# A nanobody against a Colwellia putative DNA-binding domain-containing protein

A helix-borne tyrosine, offering both an aromatic face and a hydroxyl, sits among leucines, valines and methionines at this site on a putative DNA-binding domain-containing protein from Colwellia. The binder was a 121-residue nanobody, numbered sequentially here. All structures and binding effects were computed, and none was tested experimentally.

Target sequence: MTTLAELQTNFIHDCLSGSLTADNTLMANDLNTQLISAQGLMGIYQSSAIANITNSLSLSYPVIEKLVGKDFFQVMCKPYIVKHWPTSGNMDDYGEYFSSFLAEFEQVRHLSYLEDVAQLEWRFHQSSLANDNSYFDWARLAKVASSETLTFLLSPSVSIMCSTMPVDKVWLMNQMNAPENIELSLDGDGDSDTYIVLFRQGLKTEMMTVDESEFTFLQSIENGLNFETAIESAKAVDADIAIDHCLKKYIELGIISGFSI

Starting nanobody: QVQLVETGGGLVQPGGSLRLSCAASGFIFSISIMGWARQVPGKGLEWVSYIFNGRLIGYQDSVKGRFTISRDNAKSTVYLQMNSLKPEDTAVYYCATGQWVGRNRVEIDSWGQGTQVTVSS

This is the structural model for those sequences.
């Protein structure tokens, strides 16, 4: 029976053979001897760079790392790094294609929730690095004569996403303050999507779930629709949505920090 | 190759208890949805319970409060403690893997050979 450790070892060996000694995959024993020899000259430079780049990925994707385990994550990152070699010394933006990579990576592509968890983590990472939010200018809003062209603006830290899977729960249960158990009913209506808002409040990035009507409102704003059209879109989903309460909440949380006319 | 081997079935009187065990191999156990399904006449296999990552747990309403699922990632084993058994619980119970297809919906992906549970006086 092949153990997980043996599978990881065979995978590392195949990746190093393919990326470091291109076109030199002949005999397993000859390859191993050749690889060690060639790695002796190139390995110092490549292993240090790959280790640093892997560390950057682990900072951006801590939940993925916790789910698959540290050893497997390090192995999995190697083919990503080879395909997406960094083009900048600034590693803050490195890793944006990791979600797509997980969707294609043979060993985990059957676990489709990993793709959406990686998307959530990337958006969380980008929100943490975004420019600071502006303070909302109530005095300027009070001078607006007509709301016909009023268009609210999401803050720079805001990102919204939707998933058909409970990726918010997967993310939450891997945080330091995770609850012991999260219970689900199998007999309930299982067709609702997960709607997520990522935003920075002060120094801390937050993840919040919202219902479909609130998500539609925020998505309308993100797409540049004016206030009246955004309200109409949200009310088409839930006529009872309390828009004034939602707008006040989003301004107070710093999700909405500006507007145009 | 996914392999799932169930043990712990048998005959028990109403109100009795059984503990099912499933030894799993051939896949990354710790990140898989694992659970127990039973054959329902006319509907095929339906989840009785599933567990993800030790913390996200689903139960069929008819077994909630009576059945408890757990997993041991170090042993690649999932368990079902079945208490207060009723004649309606009589079925072949299959250890199974799952895939998310909705927020609360998990489709059965792979399953074992099953273990018979019979609740009868």
């Amino acid at each position: 029976m092949t153990t997980l450790a043996e599978l990881q070892t065979n995978f590392i060996h195949d990746c190093l053979s393919g990326s470091l000694t291109a076109d030199n995959t002949l005999m397993a024993n000859d390859l191993n001897t050749q690889l060690i020899s060639a790695q002796g000259l190139m390995g110092i430079y490549q292993s240090s760079a790959i280790a640093n780049i892997t560390n950057s990925l682990s900072l951006s994707y801590p939940v993925i790392e916790k789910l698959v385990g540290k050893d497997f994550f390090q192995v999995m990152c190697k083919p990503y790094i080879v395909k997406h070699w960094p083009t900048s010394g600034n590693m803050d933006d490195y890793g944006e294609y990791f979600s797509s990579f997980l969707a294609e990576f043979e060993q985990v592509r059957h676990l489709s929730y990993l793709e959406d968890v990686a998307q959530l983590e990337w958006r969380f990472h980008q929100s943490s690095l975004a420019n600071d939010n502006s303070y909302f200018d109530w005095a300027r809003l009070a001078k607006v004569a007509s709301s016909e062209t009023l268009t609210f603006l999401l803050s720079p830290s805001v990102s919204i996403m939707c998933s058909t899977m409970p990726v918010d729960k997967v993310w939450l249960m891997n945080q330091m303050n995770a609850p012991e158990n999260i219970e689900l009913s199998l007999d309930g209506d299982g067709d609702s999507d997960t709607y997520i808002v990522l935003f920075r409040q002060g120094l801390k990035t937050e993840m919040m779930t919202v219902d479909e009507s609130e998500f539609t409102f925020l998505q309308s704003i993100e797409n540049g629709l004016n206030f009246e059209t955004a309200i109409e879109s949200a009310k088409a989903v839930d006529a009872d949505i309390a828009i004034d309460h939602c707008l006040k909440k989003y301004i107070e949380l710093g999700i909405i920090s500006g507007f145009s006319i | 190759q996914v392999q799932l081997v169930e043990t712990g079935g048998g005959l028990v009187q109403p109100g009795g208890s059984l503990r099912l065990s499933c030894a799993a191999s051939g896949f990354i156990f710790s990140i898989s949805i694992m659970g127990w399904a039973r054959q329902v006449p006319g509907k095929g296999l339906e989840w009785v319970s599933y567990i993800f990552n030790g913390r996200l747990i689903g139960y069929q309403d008819s077994v909630k409060g009576r059945f408890t699922i757990s997993r041991d990632n170090a042993k690649s084993t999932v368990y079902l403690q079945m208490n207060s058994l009723k004649p309606e619980d009589t079925a072949v119970y299959y250890c199974a893997t799952g895939q998310w297809v909705g927020r609360n919906r998990v489709e059965i992906d792979s399953w074992g050979q099953g273990t018979q549970v019979t609740v009868s006086s």

Initially, CDR1 lay against target Leu67, Val68 and Phe72, CDR2 paired backbones with the Ile182–Leu186 segment, and CDR3 covered Met165 and Pro166. All three loops reached that tyrosine, Tyr113. Each mutant was compared with the baseline, the best design up to that point.

## 1. R103I/N104F

This CDR3 pair made the modelled interaction much weaker. Binder Arg103 had formed a salt bridge with target Asp168 and hydrogen-bonded to Thr194, while Asn104 only grazed the surface. Hydrophobic side chains may suit this polar patch poorly, but no reliable pose emerged and neither replacement was isolated.

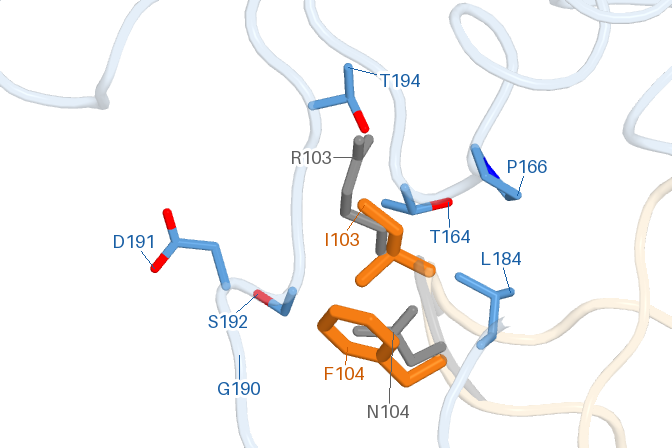
R103I/N104F near target Thr164, Pro166 and Thr194, with old side chains gray, new ones orange and target residues blue. Only one of the repeated predictions is pictured each time, with dashes for its possible hydrogen bonds; the text follows the consensus of the predictions, so the two can differ.

## 2. L56N

With L56N in CDR2, the modelled interaction weakened sharply. The leucine had rested against target Lys169, Met173 and Leu184. The mutant could not be placed confidently, suggesting that a polar amide cannot substitute for this hydrophobic packing.

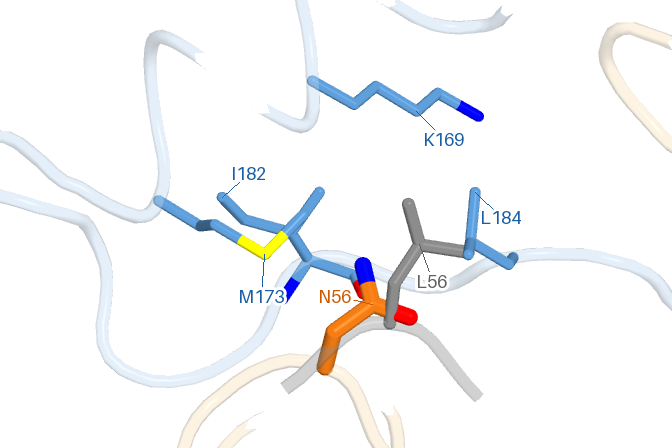
L56N beside target Lys169, Met173 and Leu184.

## 3. I31Y/L56W/G58D/G102S

Together, these gave a far weaker modelled interaction and no dependable pose. Binder Ile31 had nestled against target Leu67, Val68 and Leu111, and both glycines had skimmed the surface. Aromatic rings at 31 and 56 may have crowded the interface, though the glycine replacements could also be responsible.

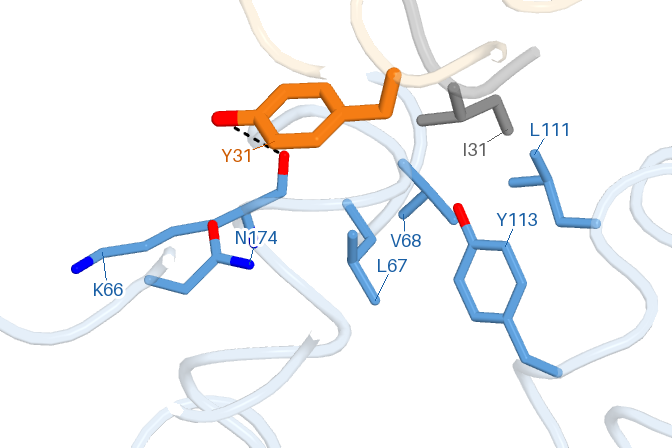
I31Y near target Leu67, Val68, Leu111 and Tyr113.

## 4. I28V/Y50D/G58M/Y59K

The modelled interaction got weaker with this set. Shortening binder Ile28 gave up target Phe72. Asp50 and Lys59 made no lasting contacts, where the tyrosines had touched target Leu186 and Glu183 and residue 59 had paired with the target backbone. Met58 reached Leu186 and hydrogen bonds appeared elsewhere, apparently without making up the loss.

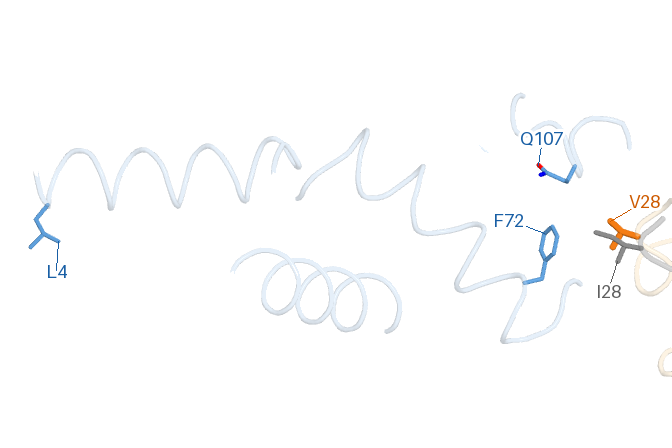
I28V near target Phe72 and Gln107.

## 5. S30D/G54N/I57T/G58R

A much weaker modelled interaction followed these replacements. Binder Ile57 had made backbone hydrogen bonds to target Ile182 and Leu184, while the other positions made only glancing contact. Replacing glycines might have strained CDR2, but without a credible pose the cause stayed unresolved.

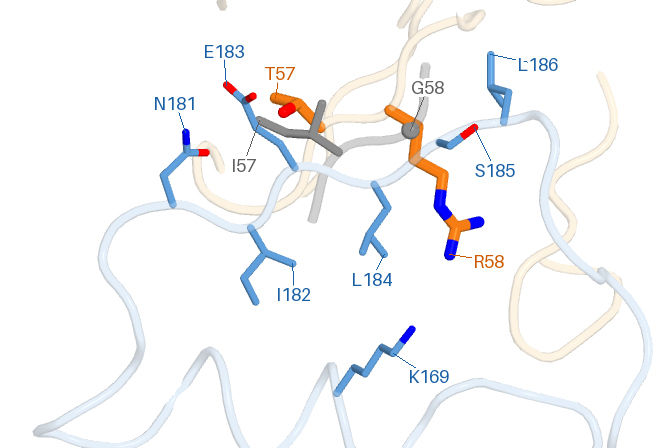
I57T/G58R along target Asn181 to Leu186.

## 6. N53L/R55S

This CDR2 pair left the modelled interaction essentially unchanged. Binder residue 53 moved its packing from target Met173 to Leu67. Ser55 lost arginine's contacts with Met173 but retained the backbone bond to Ile182, suggesting that the long side chain was dispensable.

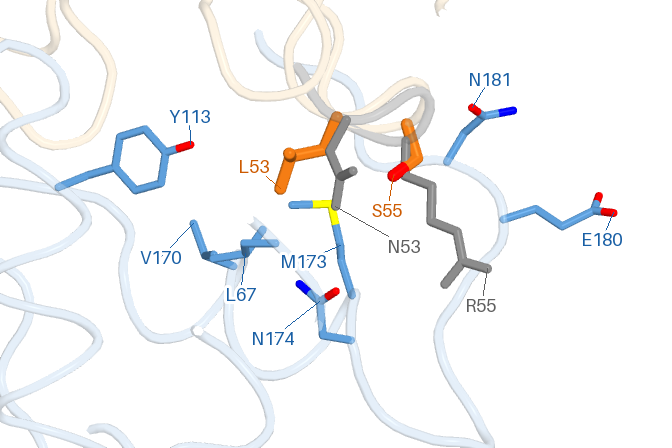
N53L/R55S near target Leu67, Met173 and Asn174.

## 7. R103N

The modelled interaction held steady under R103N. Asparagine kept the contacts with target Thr164, Pro166 and Thr194. It surrendered the Asp168 salt bridge but hydrogen-bonded to Lys169, whose positive charge had sat close to the arginine's. These effects plausibly cancelled.

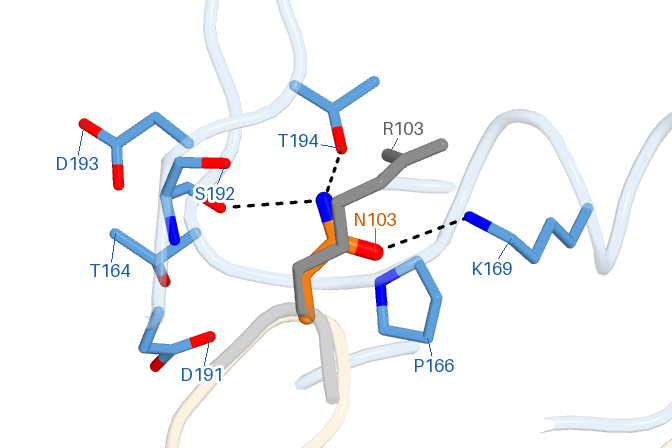
R103N among target Thr164, Pro166, Lys169 and Thr194.

## 8. I28L/G54R/R55T/Y59F

These replacements made little difference to the modelled interaction. Binder Leu28 still met target Phe72, and Arg54 found no stable partner. Thr55 traded target Met173 for Glu180, while Phe59 lost Glu183. Both kept their backbone bonds, which may explain the tolerance. The starting design remained the baseline.

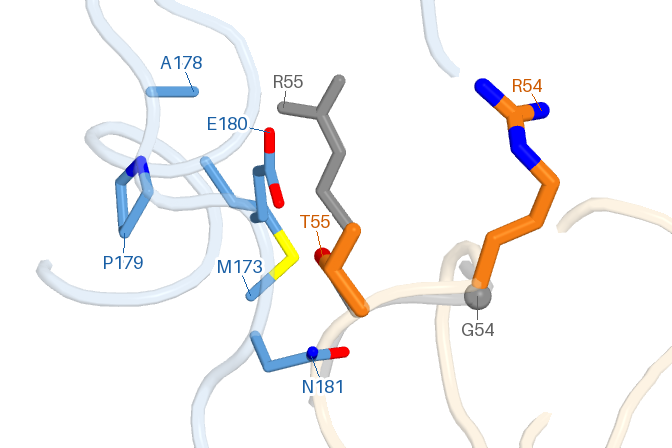
G54R/R55T near target Met173, Glu180 and Asn181.

## 9. R55I/L56E

Here the modelled interaction became far weaker. No trustworthy pose remained to show the former contacts with target Met173 and Leu184. Binder position 55 had tolerated other residues, so a charge in place of hydrophobic Leu56 was the likelier cause, although it was not tested alone.

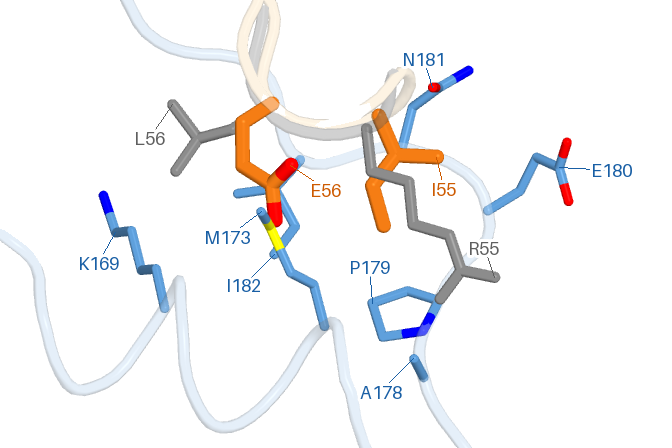
R55I/L56E laid onto the earlier design's pose, near target Lys169, Met173 and Ile182.

## 10. I28L/F52L/R55G/W100F

This combination strengthened the modelled interaction and became the baseline. Binder Leu28 added target Gln107 to its Phe72 contact. Leu52 kept Tyr113 and Val170 while releasing Leu67 and Met173, and Gly55 kept only the backbone bond to Ile182. Phe100 covered Tyr113, Met165 and Pro166, as tryptophan had, with less contact to Leu184. Smaller side chains may have fitted more comfortably, but no single replacement could be credited.

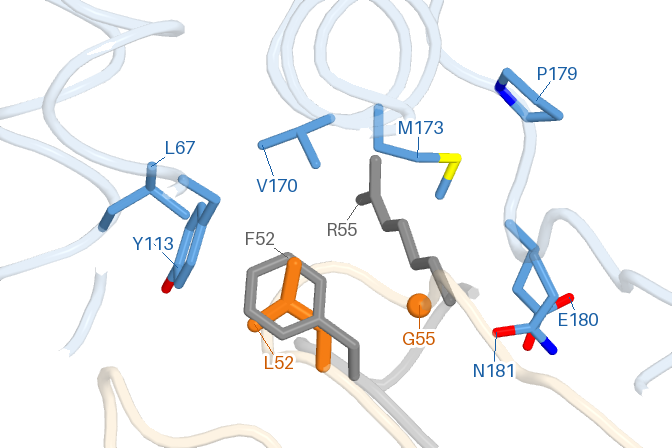
F52L/R55G near target Tyr113, Val170 and Met173.

## 11. S30Q/I57K

The modelled interaction grew stronger with this pair, which was carried forward. Binder Gln30, like serine, only brushed the target around Leu67. Lys57 kept the backbone bond to target Leu184 but lost Ile182 and the packing against Asn181. Elsewhere, binder Ile31, Ile33 and Tyr50 gained packing on target Phe72, Tyr113 and Leu184, respectively, while other contacts lapsed. Any benefit may therefore have been indirect.

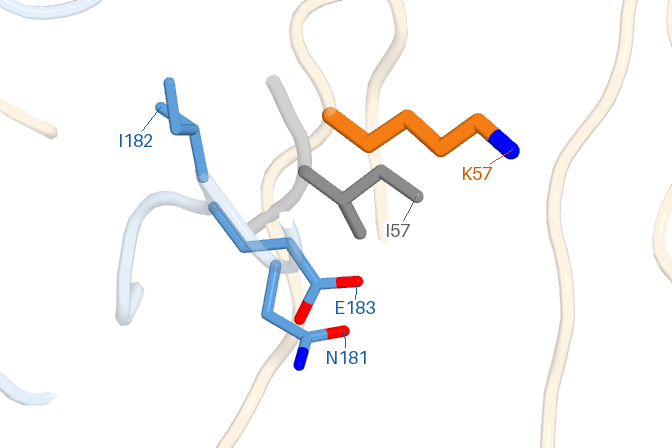
I57K beside target Asn181, Ile182 and Glu183.

## 12. F100H

Replacement F100H in CDR3 weakened the modelled interaction greatly. In the baseline, phenylalanine touched target Tyr113, Met165, Pro166 and Leu184. Histidine retained only Met165, adding a backbone bond to target His110. Its smaller, polar ring was probably a poor match for a hydrophobic patch that had accommodated both tryptophan and phenylalanine.

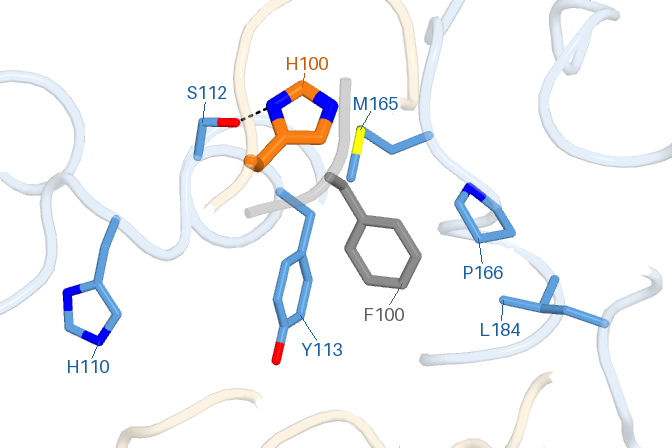
F100H among target His110, Tyr113, Met165 and Pro166.

## 13. G54S

G54S in CDR2 yielded a weaker modelled interaction. Both residues merely grazed target Leu67, Met173 and Asn174. However, binder Leu56 lost target Lys169, and binder Asn104 lost hydrogen bonds to the backbone of target Ser185 and Gly188. Local contacts did not explain this, and arginine had been tolerated here in an earlier combination.

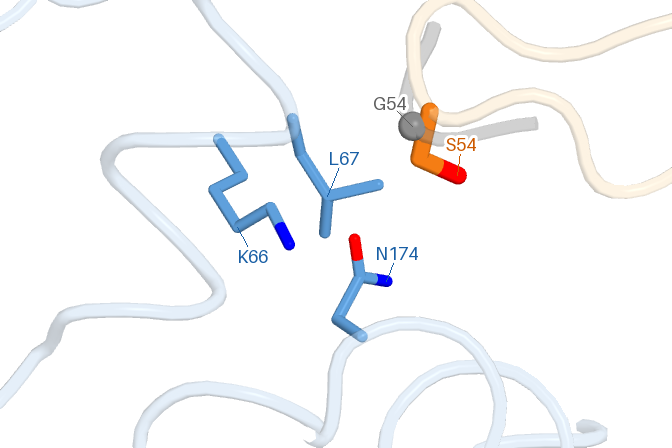
G54S near target Lys66, Leu67 and Asn174.

## 14. Y59R

With Y59R in CDR2, the modelled interaction stayed about level. Arginine turned tyrosine's packing against target Glu183 into a salt bridge and preserved the backbone bonds to Leu184 and Leu186, while binder Tyr50 lost Leu184. Pairing the charges brought no evident advantage, so Tyr59 stayed.

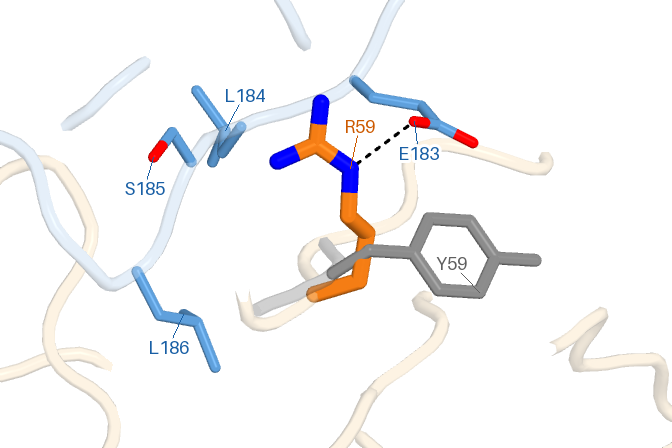
Y59R beside target Glu183, Leu184 and Leu186.

## 15. I31P

I31P in CDR1 produced a stronger modelled interaction and was kept. Proline retained target Val68 and Leu111, released Phe72 and restored a backbone hydrogen bond to Tyr113 that had lapsed in mutant 11. Binder Gln30 now packed against target Val68 and bonded to the Lys66 backbone. The ring may have held the loop in a favorable shape.

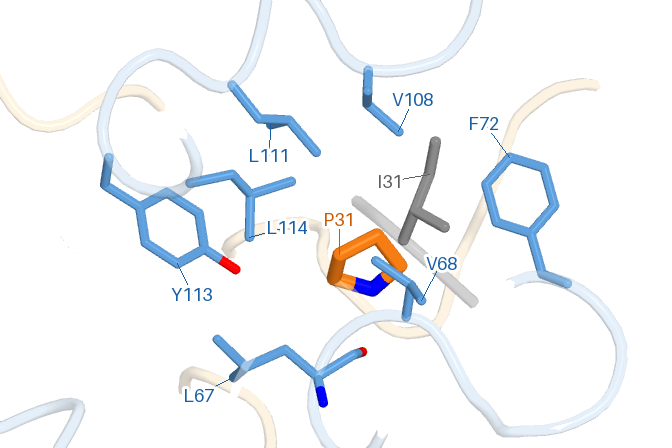
I31P among target Val68, Phe72, Leu111 and Tyr113.

## What this target wants

Mutant 15 was the best overall, carrying I28L/S30Q/I31P/F52L/R55G/I57K/W100F. Its modelled interaction was much stronger than the starting design's, with a confidently predicted interface.

Final nanobody: QVQLVETGGGLVQPGGSLRLSCAASGFLFQPSIMGWARQVPGKGLEWVSYILNGGLKGYQDSVKGRFTISRDNAKSTVYLQMNSLKPEDTAVYYCATGQFVGRNRVEIDSWGQGTQVTVSS

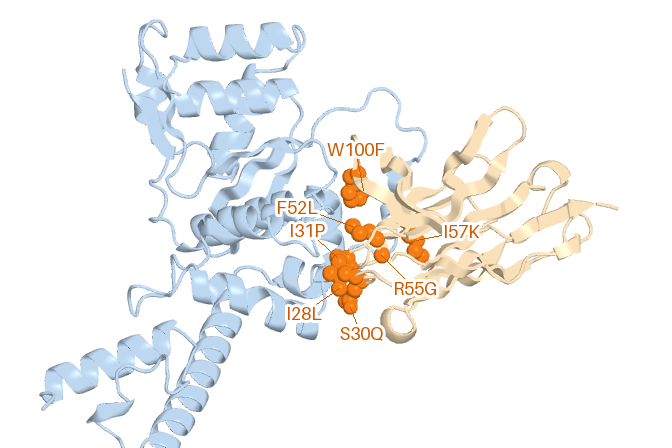
The final complex, with the target pale blue, the binder pale orange and side chains that differ from the start as orange spheres.

The predictions favored hydrophobic side chains of moderate size around target Tyr113. The clearest cases were binder Leu56 against target Lys169 and Leu184, a nonpolar aromatic at binder 100 over target Met165 and Pro166, and binder Pro31 against target Val68 and Leu111. Leucines at binder 28 and 52, meeting target Phe72 and Val170, were supported only in combination.

Around this core, the models favored CDR2 backbone pairing with target Leu184 and a hydrogen-bonding side chain at binder 103 facing target Thr194. Binder 55 and 59 accepted varied side chains, and salt bridges from 59 or 103 offered no clear predicted gain.

The predictions argued against polar residues at binder 56, histidine at 100 and serine at 54. Bulky aromatics at 31 or 56, hydrophobic residues at 103 and 104, and replacements of Gly58 also warrant caution, though these appeared only alongside other changes.